Substitutions in an antibody Fv against a HAD-IB family hydrolase

The binder covered a patch of helices, strands and loops on a HAD-IB family hydrolase from Robiginitomaculaceae, where hydrophobic side chains lay among polar groups and exposed backbone. All structures and binding effects described here were computed, not measured, and remain predictions.

Target sequence: MRWSLMRRTRPDLEKMAGAFADAEIRSGLRPGGRAALAYHRDRGDHILIASAGVDLIVGPIAERLKVDGVVCTQMAWKADRLEDRFASENCYGDAKRAAVTSYLIANNLTGPTVFYTDSRADFALLPIMDQTIVVDPKAKTRADAQNLSLPIQHWAKSEGGFEPAPQMTKS

Starting design: VH: EVQLVESGGGLVQPGGSLRLSCAASGFTFNDYVLDWVRQAPGKGLEWVADVNLNDGEIIYNQRFKGRFTLSVDRSKNTLYLQMNSLRAEDTAVYYCARRFTFKPGTDYWGQGTLVTVSS VL: DIQMTQSPSSLSASVGDRVTITCKASQDVLFFLAWYQQKPGKAPKLLIYSAFKLETGVPSRFSGSGSGTDFTLTISSLQPEDFATYYCQQYWDKPYTFGQGTKVEIK

Predicted starting complex, target first:
Amino acid sequence: MRWSLMRRTRPDLEKMAGAFADAEIRSGLRPGGRAALAYHRDRGDHILIASAGVDLIVGPIAERLKVDGVVCTQMAWKADRLEDRFASENCYGDAKRAAVTSYLIANNLTGPTVFYTDSRADFALLPIMDQTIVVDPKAKTRADAQNLSLPIQHWAKSEGGFEPAPQMTKS
Amino acid sequence: EVQLVESGGGLVQPGGSLRLSCAASGFTFNDYVLDWVRQAPGKGLEWVADVNLNDGEIIYNQRFKGRFTLSVDRSKNTLYLQMNSLRAEDTAVYYCARRFTFKPGTDYWGQGTLVTVSS
Amino acid sequence: DIQMTQSPSSLSASVGDRVTITCKASQDVLFFLAWYQQKPGKAPKLLIYSAFKLETGVPSRFSGSGSGTDFTLTISSLQPEDFATYYCQQYWDKPYTFGQGTKVEIK
């Protein structure tokens, strides 16, 4: 994807990414994901997307989902042209944990956190999260979740896939 | 306050049986995993089995499967360890411990109950 | 089963000393490594979880580091109440397994 886009201007690429995001939201968002977003939005929770995807793709999706923030891989630009490199580290593993940590500090977010993931790569974030739920895992990630005794939810179900985590009580 | 109180230990002959109890209080029982961990005198720690109280899944250390059985009485918030065909090497302090199911890591241990297997 | 090997098996140290204990896993356990303190006749007490996170109420002189297979517990300035046996535990894959322990004694 990155090198196939290098010859296009930023406004053109943003238009293409917007159309892709519209299609992804129509067909790609699972019922449990819609329920989770609605639940947290109704509570007034701060909703953050943390993704290994690039800002060109993740940004429009996050905007249409009306989340409060995004942590993702930053693409490099020279004027309005995409460069053949990232402006930031890939937002995964330890780098994603560092970026999420910085985001929480910068936005003064000190309340309890609930983390949703379908990927073993995101387990690097568990040390900084209060609660973790594994969502629609493939077989290997499901086995890892079971070994850690983490809850598993099936957001692809048409109903009842999402259940809120227990409310955290600070003593 | 959080409490895990083990009981049921004692002296038993080889080949005998004991049932250990762990009475839990002071926390939302179903949000946790409860473990049994044992420690032979002067030796290290050995994980025996756990139950995830959120979904009811029980997992045993394979070396004890068939001799030790875990069960739960949710009405009493009590975990049981049924130990059969006991051997001298099963002599240990048996600890009950808990872990939060939404964040891994054991955060509380009971004081343990001593099982002695001797003729 | 993932084997956990601690070094040293015992050490003698004075109050105020910096103490380091290492733990090696036979396989990658990512960050799923805990450190426990145990005093004679007492249950283990959690000090560090997720390799580097300090448990609530544990003094800041305790710290953990490492990931994968190589982990370290550090006590920056040993206090009289720190003379105990220390265990690492992996909780990445069941059966969960512990190191053999490191006894910290008064010199």

Residues are numbered sequentially along each chain, not by an antibody scheme. At the start, the heavy chain lay mainly over target M129 to I133, S149, P151, A165 and P166, and the light chain over the helices bearing F123, L126, P127, N147 and L148. Each candidate was made from, and compared with, the best design so far.

The first candidate combined heavy-chain T101V with light-chain D93S. T101 had grazed target S149, L150 and P151, while D93 had hydrogen-bonded to target N147. The pair ranked higher and was carried forward. V101 rested against P151, S93 only brushed N147, and heavy-chain K103 lost contact with target D130. Replacing a hydroxyl with a methyl may have suited the nonpolar proline ring, though neither substitution was tested alone.

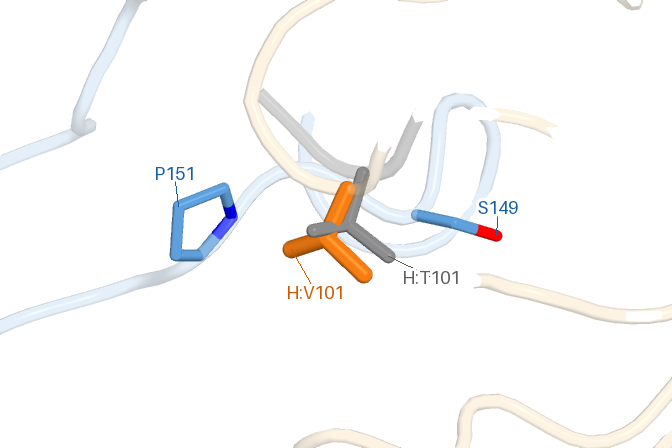
Heavy-chain T101V beside target S149 and P151, with the old side chain gray, the new one orange and target residues blue. The close-ups each come from a single predicted structure, whose polar contacts are dashed; a bond that most other predictions lack is treated as absent in the text.

Light-chain F32H changed a ring in CDR-L1 that lay against target F123, L126 and L148. Computed binding went down sharply. The complex could not be modelled reliably, so there were no new contacts to read. Histidine is smaller and more polar, and probably matched this hydrophobic cluster poorly.

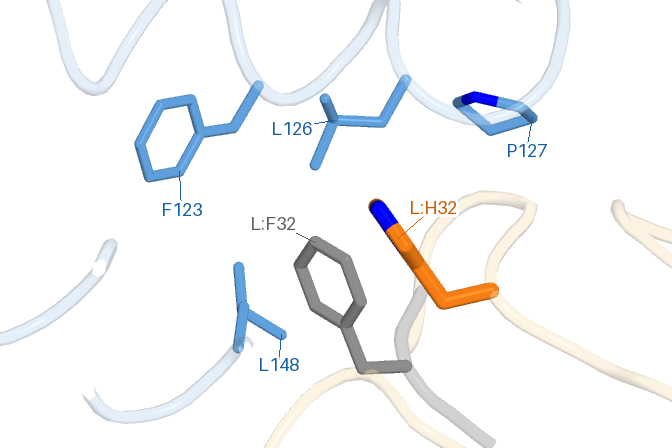
Light-chain F32H with target F123, L126, P127 and L148.

Next came heavy-chain F102N with light-chain F31Y. F102, in CDR-H3, had touched target Q131, I133, P151, A165 and P166 and formed a backbone-to-backbone hydrogen bond with T132; F31 had touched target A124. This candidate scored far below the best design so far, with no dependable placement. A small amide could hardly replace the broad F102 ring, although the hydroxyl added at light-chain 31 may also have mattered.

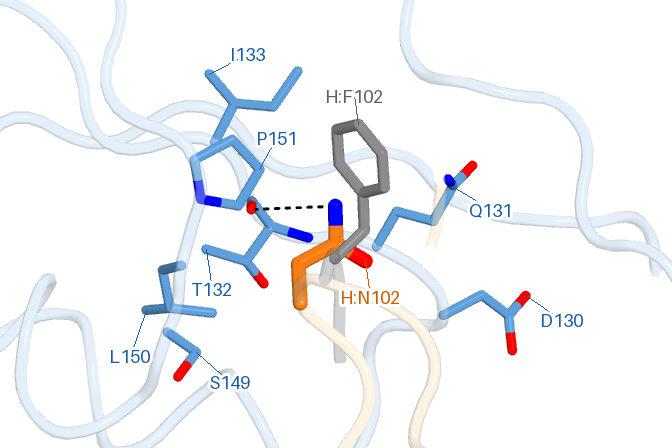
Heavy-chain F102N with target D130 to I133 and S149 to P151.

Heavy-chain F102K altered the same ring, together with heavy-chain P104I, whose proline sat against target L126, L148 and L150. The calculation strongly disfavored the pair and left its position uncertain. Lysine would bring charge into a largely nonpolar site, and losing proline could loosen the loop.

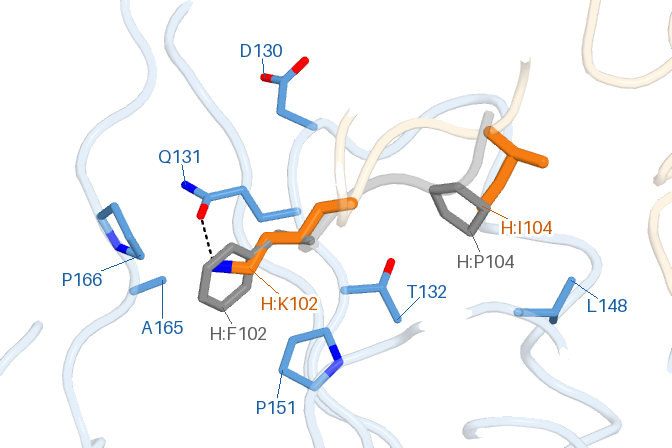
Heavy-chain F102K and P104I with target D130 to T132, L148, P151, A165 and P166.

Heavy-chain F102M was paired with heavy-chain D50E, at a CDR-H2 residue that had only skimmed target S149. The result was a much poorer predicted binder without a trustworthy model. Methionine is hydrophobic but lacks a flat ring, so shape may have mattered, or the longer glutamate may have crowded its neighbors.

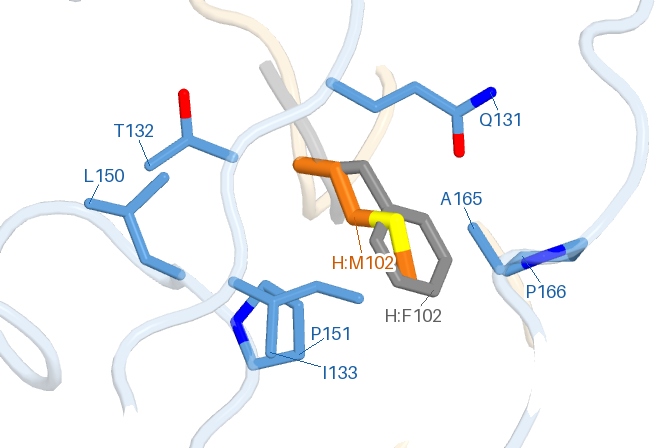
Heavy-chain F102M with target Q131 to I133, L150, P151, A165 and P166.

Another candidate joined heavy-chain F100T to light-chain Y91G. F100 had leaned on target Q131, and Y91 had made slight contact with target L148. It ranked far lower, and its binding mode was unresolved. Removing both rings may have cost target contact as well as support for the binder's loops.

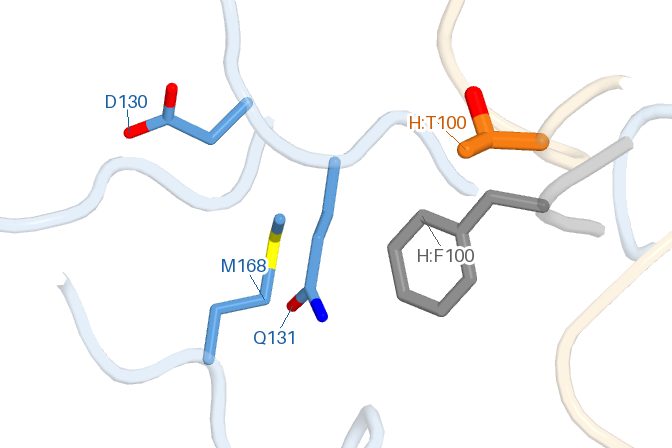
Heavy-chain F100T with target D130, Q131 and M168.

Heavy-chain D31Q, at a CDR-H1 contact with target P166, came with light-chain Y96F, in CDR-L3, where the tyrosine hydrogen-bonded to the target N147 backbone. Predicted binding fell steeply, and no reliable arrangement emerged. Phenylalanine lacks the hydroxyl for that bond, a plausible cause that could not be separated from D31Q.

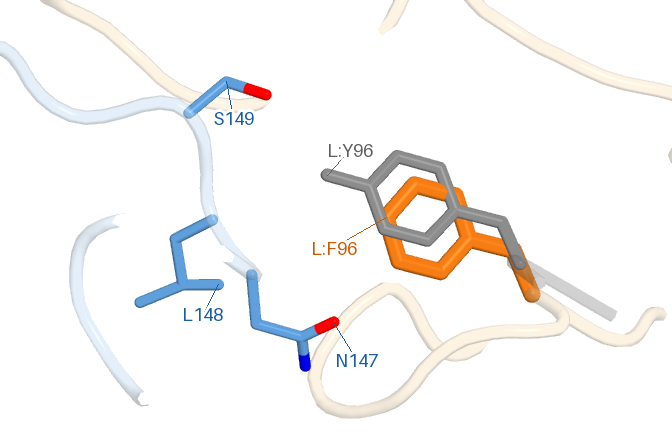
Light-chain Y96F with target N147, L148 and S149.

Heavy-chain F102Q again replaced the ring between target I133 and P151, while light-chain S93N changed the serine near target N147. The pair scored far below the best design so far and could not be placed with confidence. Lost nonpolar contact at heavy-chain 102 seemed the likelier cause, since light-chain 93 contributed little contact.

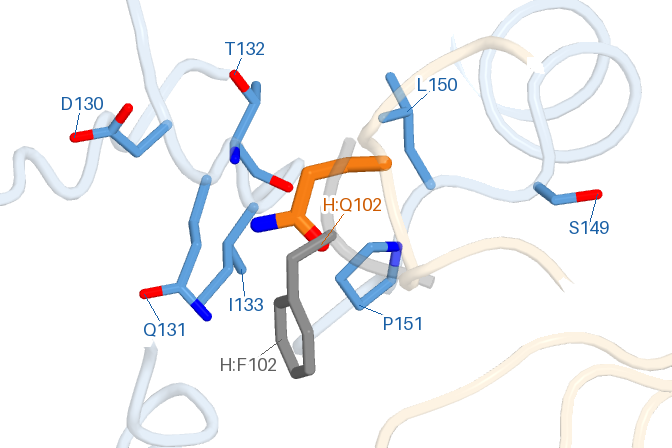
Heavy-chain F102Q with target D130 to I133 and S149 to P151.

Heavy-chain V101L lengthened the side chain resting on target P151. It was heavily disfavored by the calculation, leaving no credible interface to inspect. Threonine and valine are both compact and branch next to the backbone, so leucine may have been too long or the wrong shape.

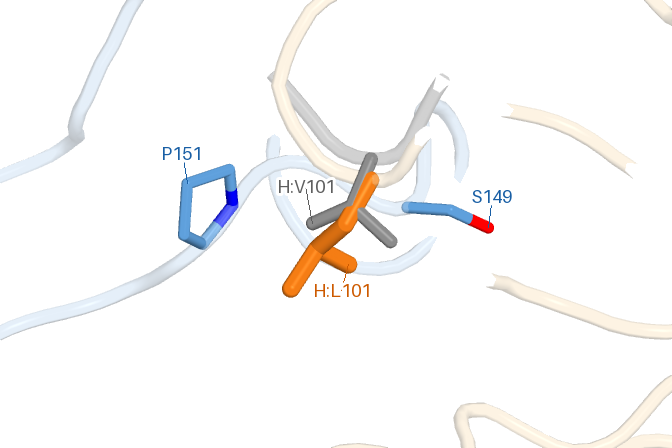
Heavy-chain V101L with target S149 and P151.

Light-chain Y96T replaced the tyrosine bonded to the target N147 backbone. Computed binding dropped a long way, and the modelled complex was unreliable. Threonine has a hydroxyl but probably could not reach as far. Together with Y96F, this suggested that both reach and hydroxyl mattered.

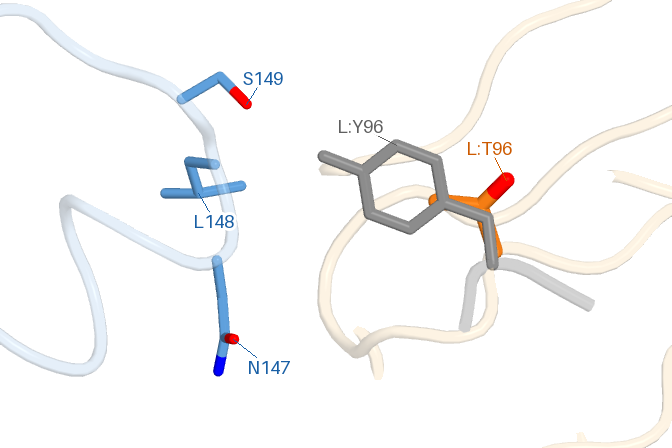
Light-chain Y96T with target N147, L148 and S149.

Heavy-chain F102L was combined with heavy-chain K103Y, changing the ring beside target I133 and the lysine hydrogen-bonded to the target M129 backbone. The candidate ranked much lower, with no settled placement. Leucine may have underfilled the ring's site, or tyrosine may have disrupted the neighboring bond.

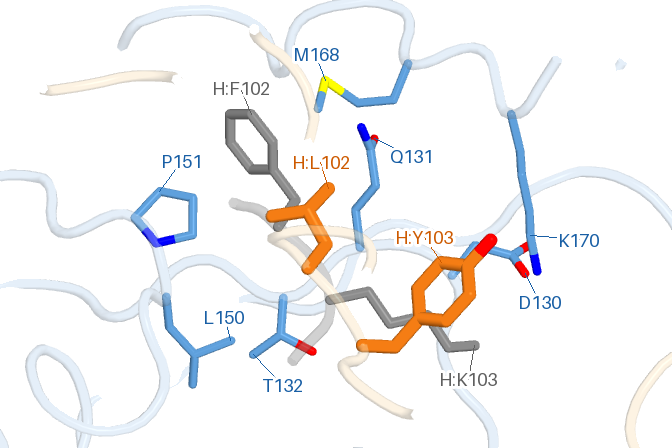
Heavy-chain F102L and K103Y with target D130 to T132, L150, P151, M168 and K170.

Heavy-chain F100Y added a hydroxyl to the ring lying against target Q131. It was a better predicted binder and became the best design so far. Y100 hydrogen-bonded to Q131, light-chain F31 gained contact with target P127, and heavy-chain D31 lost contact with target P166. Keeping the ring while giving glutamine a polar partner likely explained the gain.

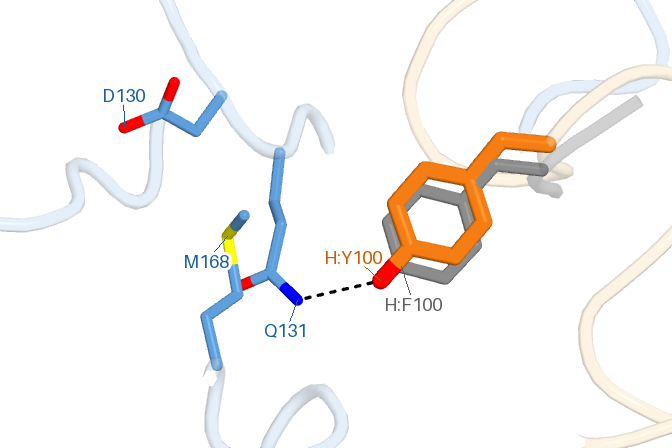
Heavy-chain F100Y with target D130, Q131 and M168.

Heavy-chain K103F and light-chain Y96F changed the residues bonded to the backbone of target M129 and N147, respectively. The pair scored far below the new best design, and its orientation was uncertain. Neither phenylalanine side chain could donate a hydrogen bond, so both anchors may have been lost.

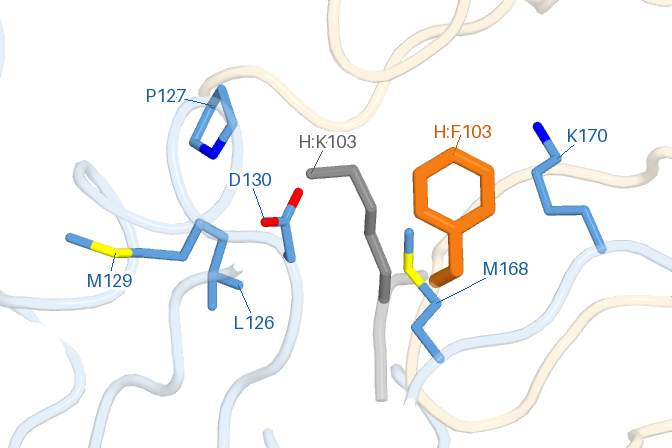
Heavy-chain K103F with target L126, P127, M129, D130, M168 and K170.

Heavy-chain K103P, at the contact with target M129, accompanied light-chain Y91R, at the edge of target L148. The calculation strongly disfavored them and gave no convincing complex. Proline cannot donate a hydrogen bond and might bend the loop, while arginine would put charge near a hydrophobic patch.

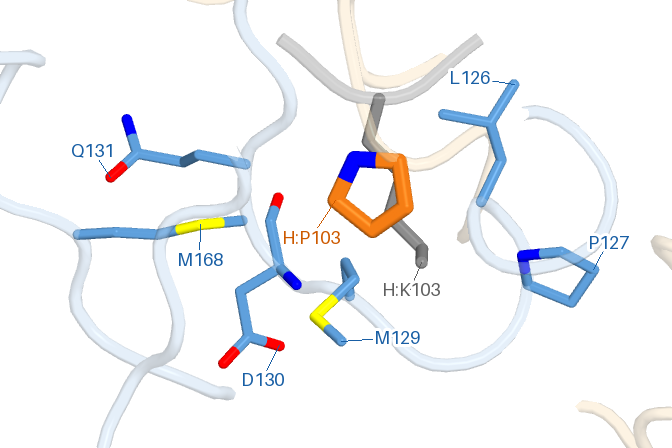
Heavy-chain K103P with target L126, P127, M129 to Q131 and M168.

Heavy-chain N54Y changed a CDR-H2 residue that had no consistent target contact. Computed binding went up, and the substitution was kept. Y54 reached target P151, probably adding the favorable contact that aromatic rings often make with proline.

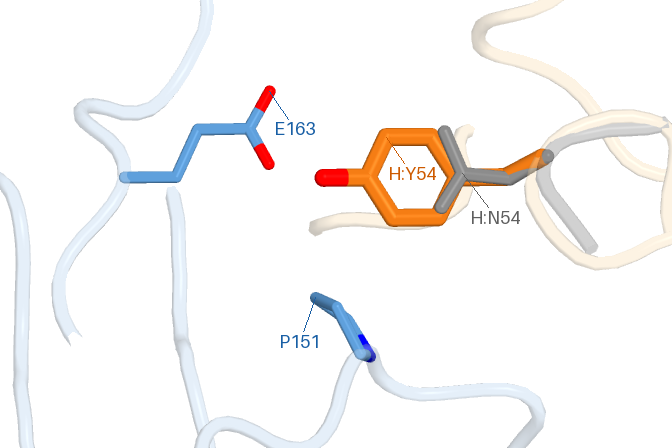
Heavy-chain N54Y with target P151 and E163.

The best design overall carried heavy-chain N54Y, F100Y and T101V and light-chain D93S. It ranked far higher than the start, and its interface was predicted with confidence.

Final design: VH: EVQLVESGGGLVQPGGSLRLSCAASGFTFNDYVLDWVRQAPGKGLEWVADVNLYDGEIIYNQRFKGRFTLSVDRSKNTLYLQMNSLRAEDTAVYYCARRYVFKPGTDYWGQGTLVTVSS VL: DIQMTQSPSSLSASVGDRVTITCKASQDVLFFLAWYQQKPGKAPKLLIYSAFKLETGVPSRFSGSGSGTDFTLTISSLQPEDFATYYCQQYWSKPYTFGQGTKVEIK

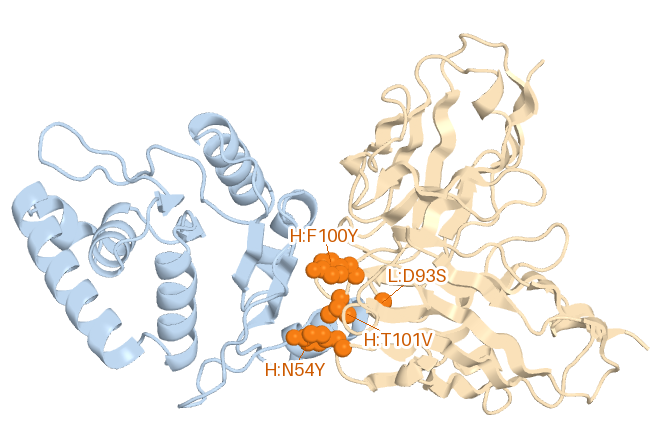
The final complex, with the target pale blue, the binder pale orange and side chains that differ from the start as orange spheres.

For this target, the predictions favored aromatic rings on nonpolar patches: light-chain F32 against target F123, L126 and L148, and heavy-chain F102 between target I133, P151 and P166. Target P151 was best served by compact valine at heavy-chain 101 and tyrosine at heavy-chain 54. They also favored hydrogen-bonding partners with enough reach: heavy-chain Y100 for target Q131, heavy-chain K103 for the M129 backbone and light-chain Y96 for the N147 backbone. Light-chain W92 against the target helices, and heavy-chain R99 and light-chain K94 bonded to target S149, also carried the interface but were never varied.

The predictions argued against histidine at light-chain 32, leucine at heavy-chain 101 and threonine at light-chain 96. Replacing heavy-chain F102, K103 or P104, or light-chain Y91, also looked risky, although those positions were only changed alongside others.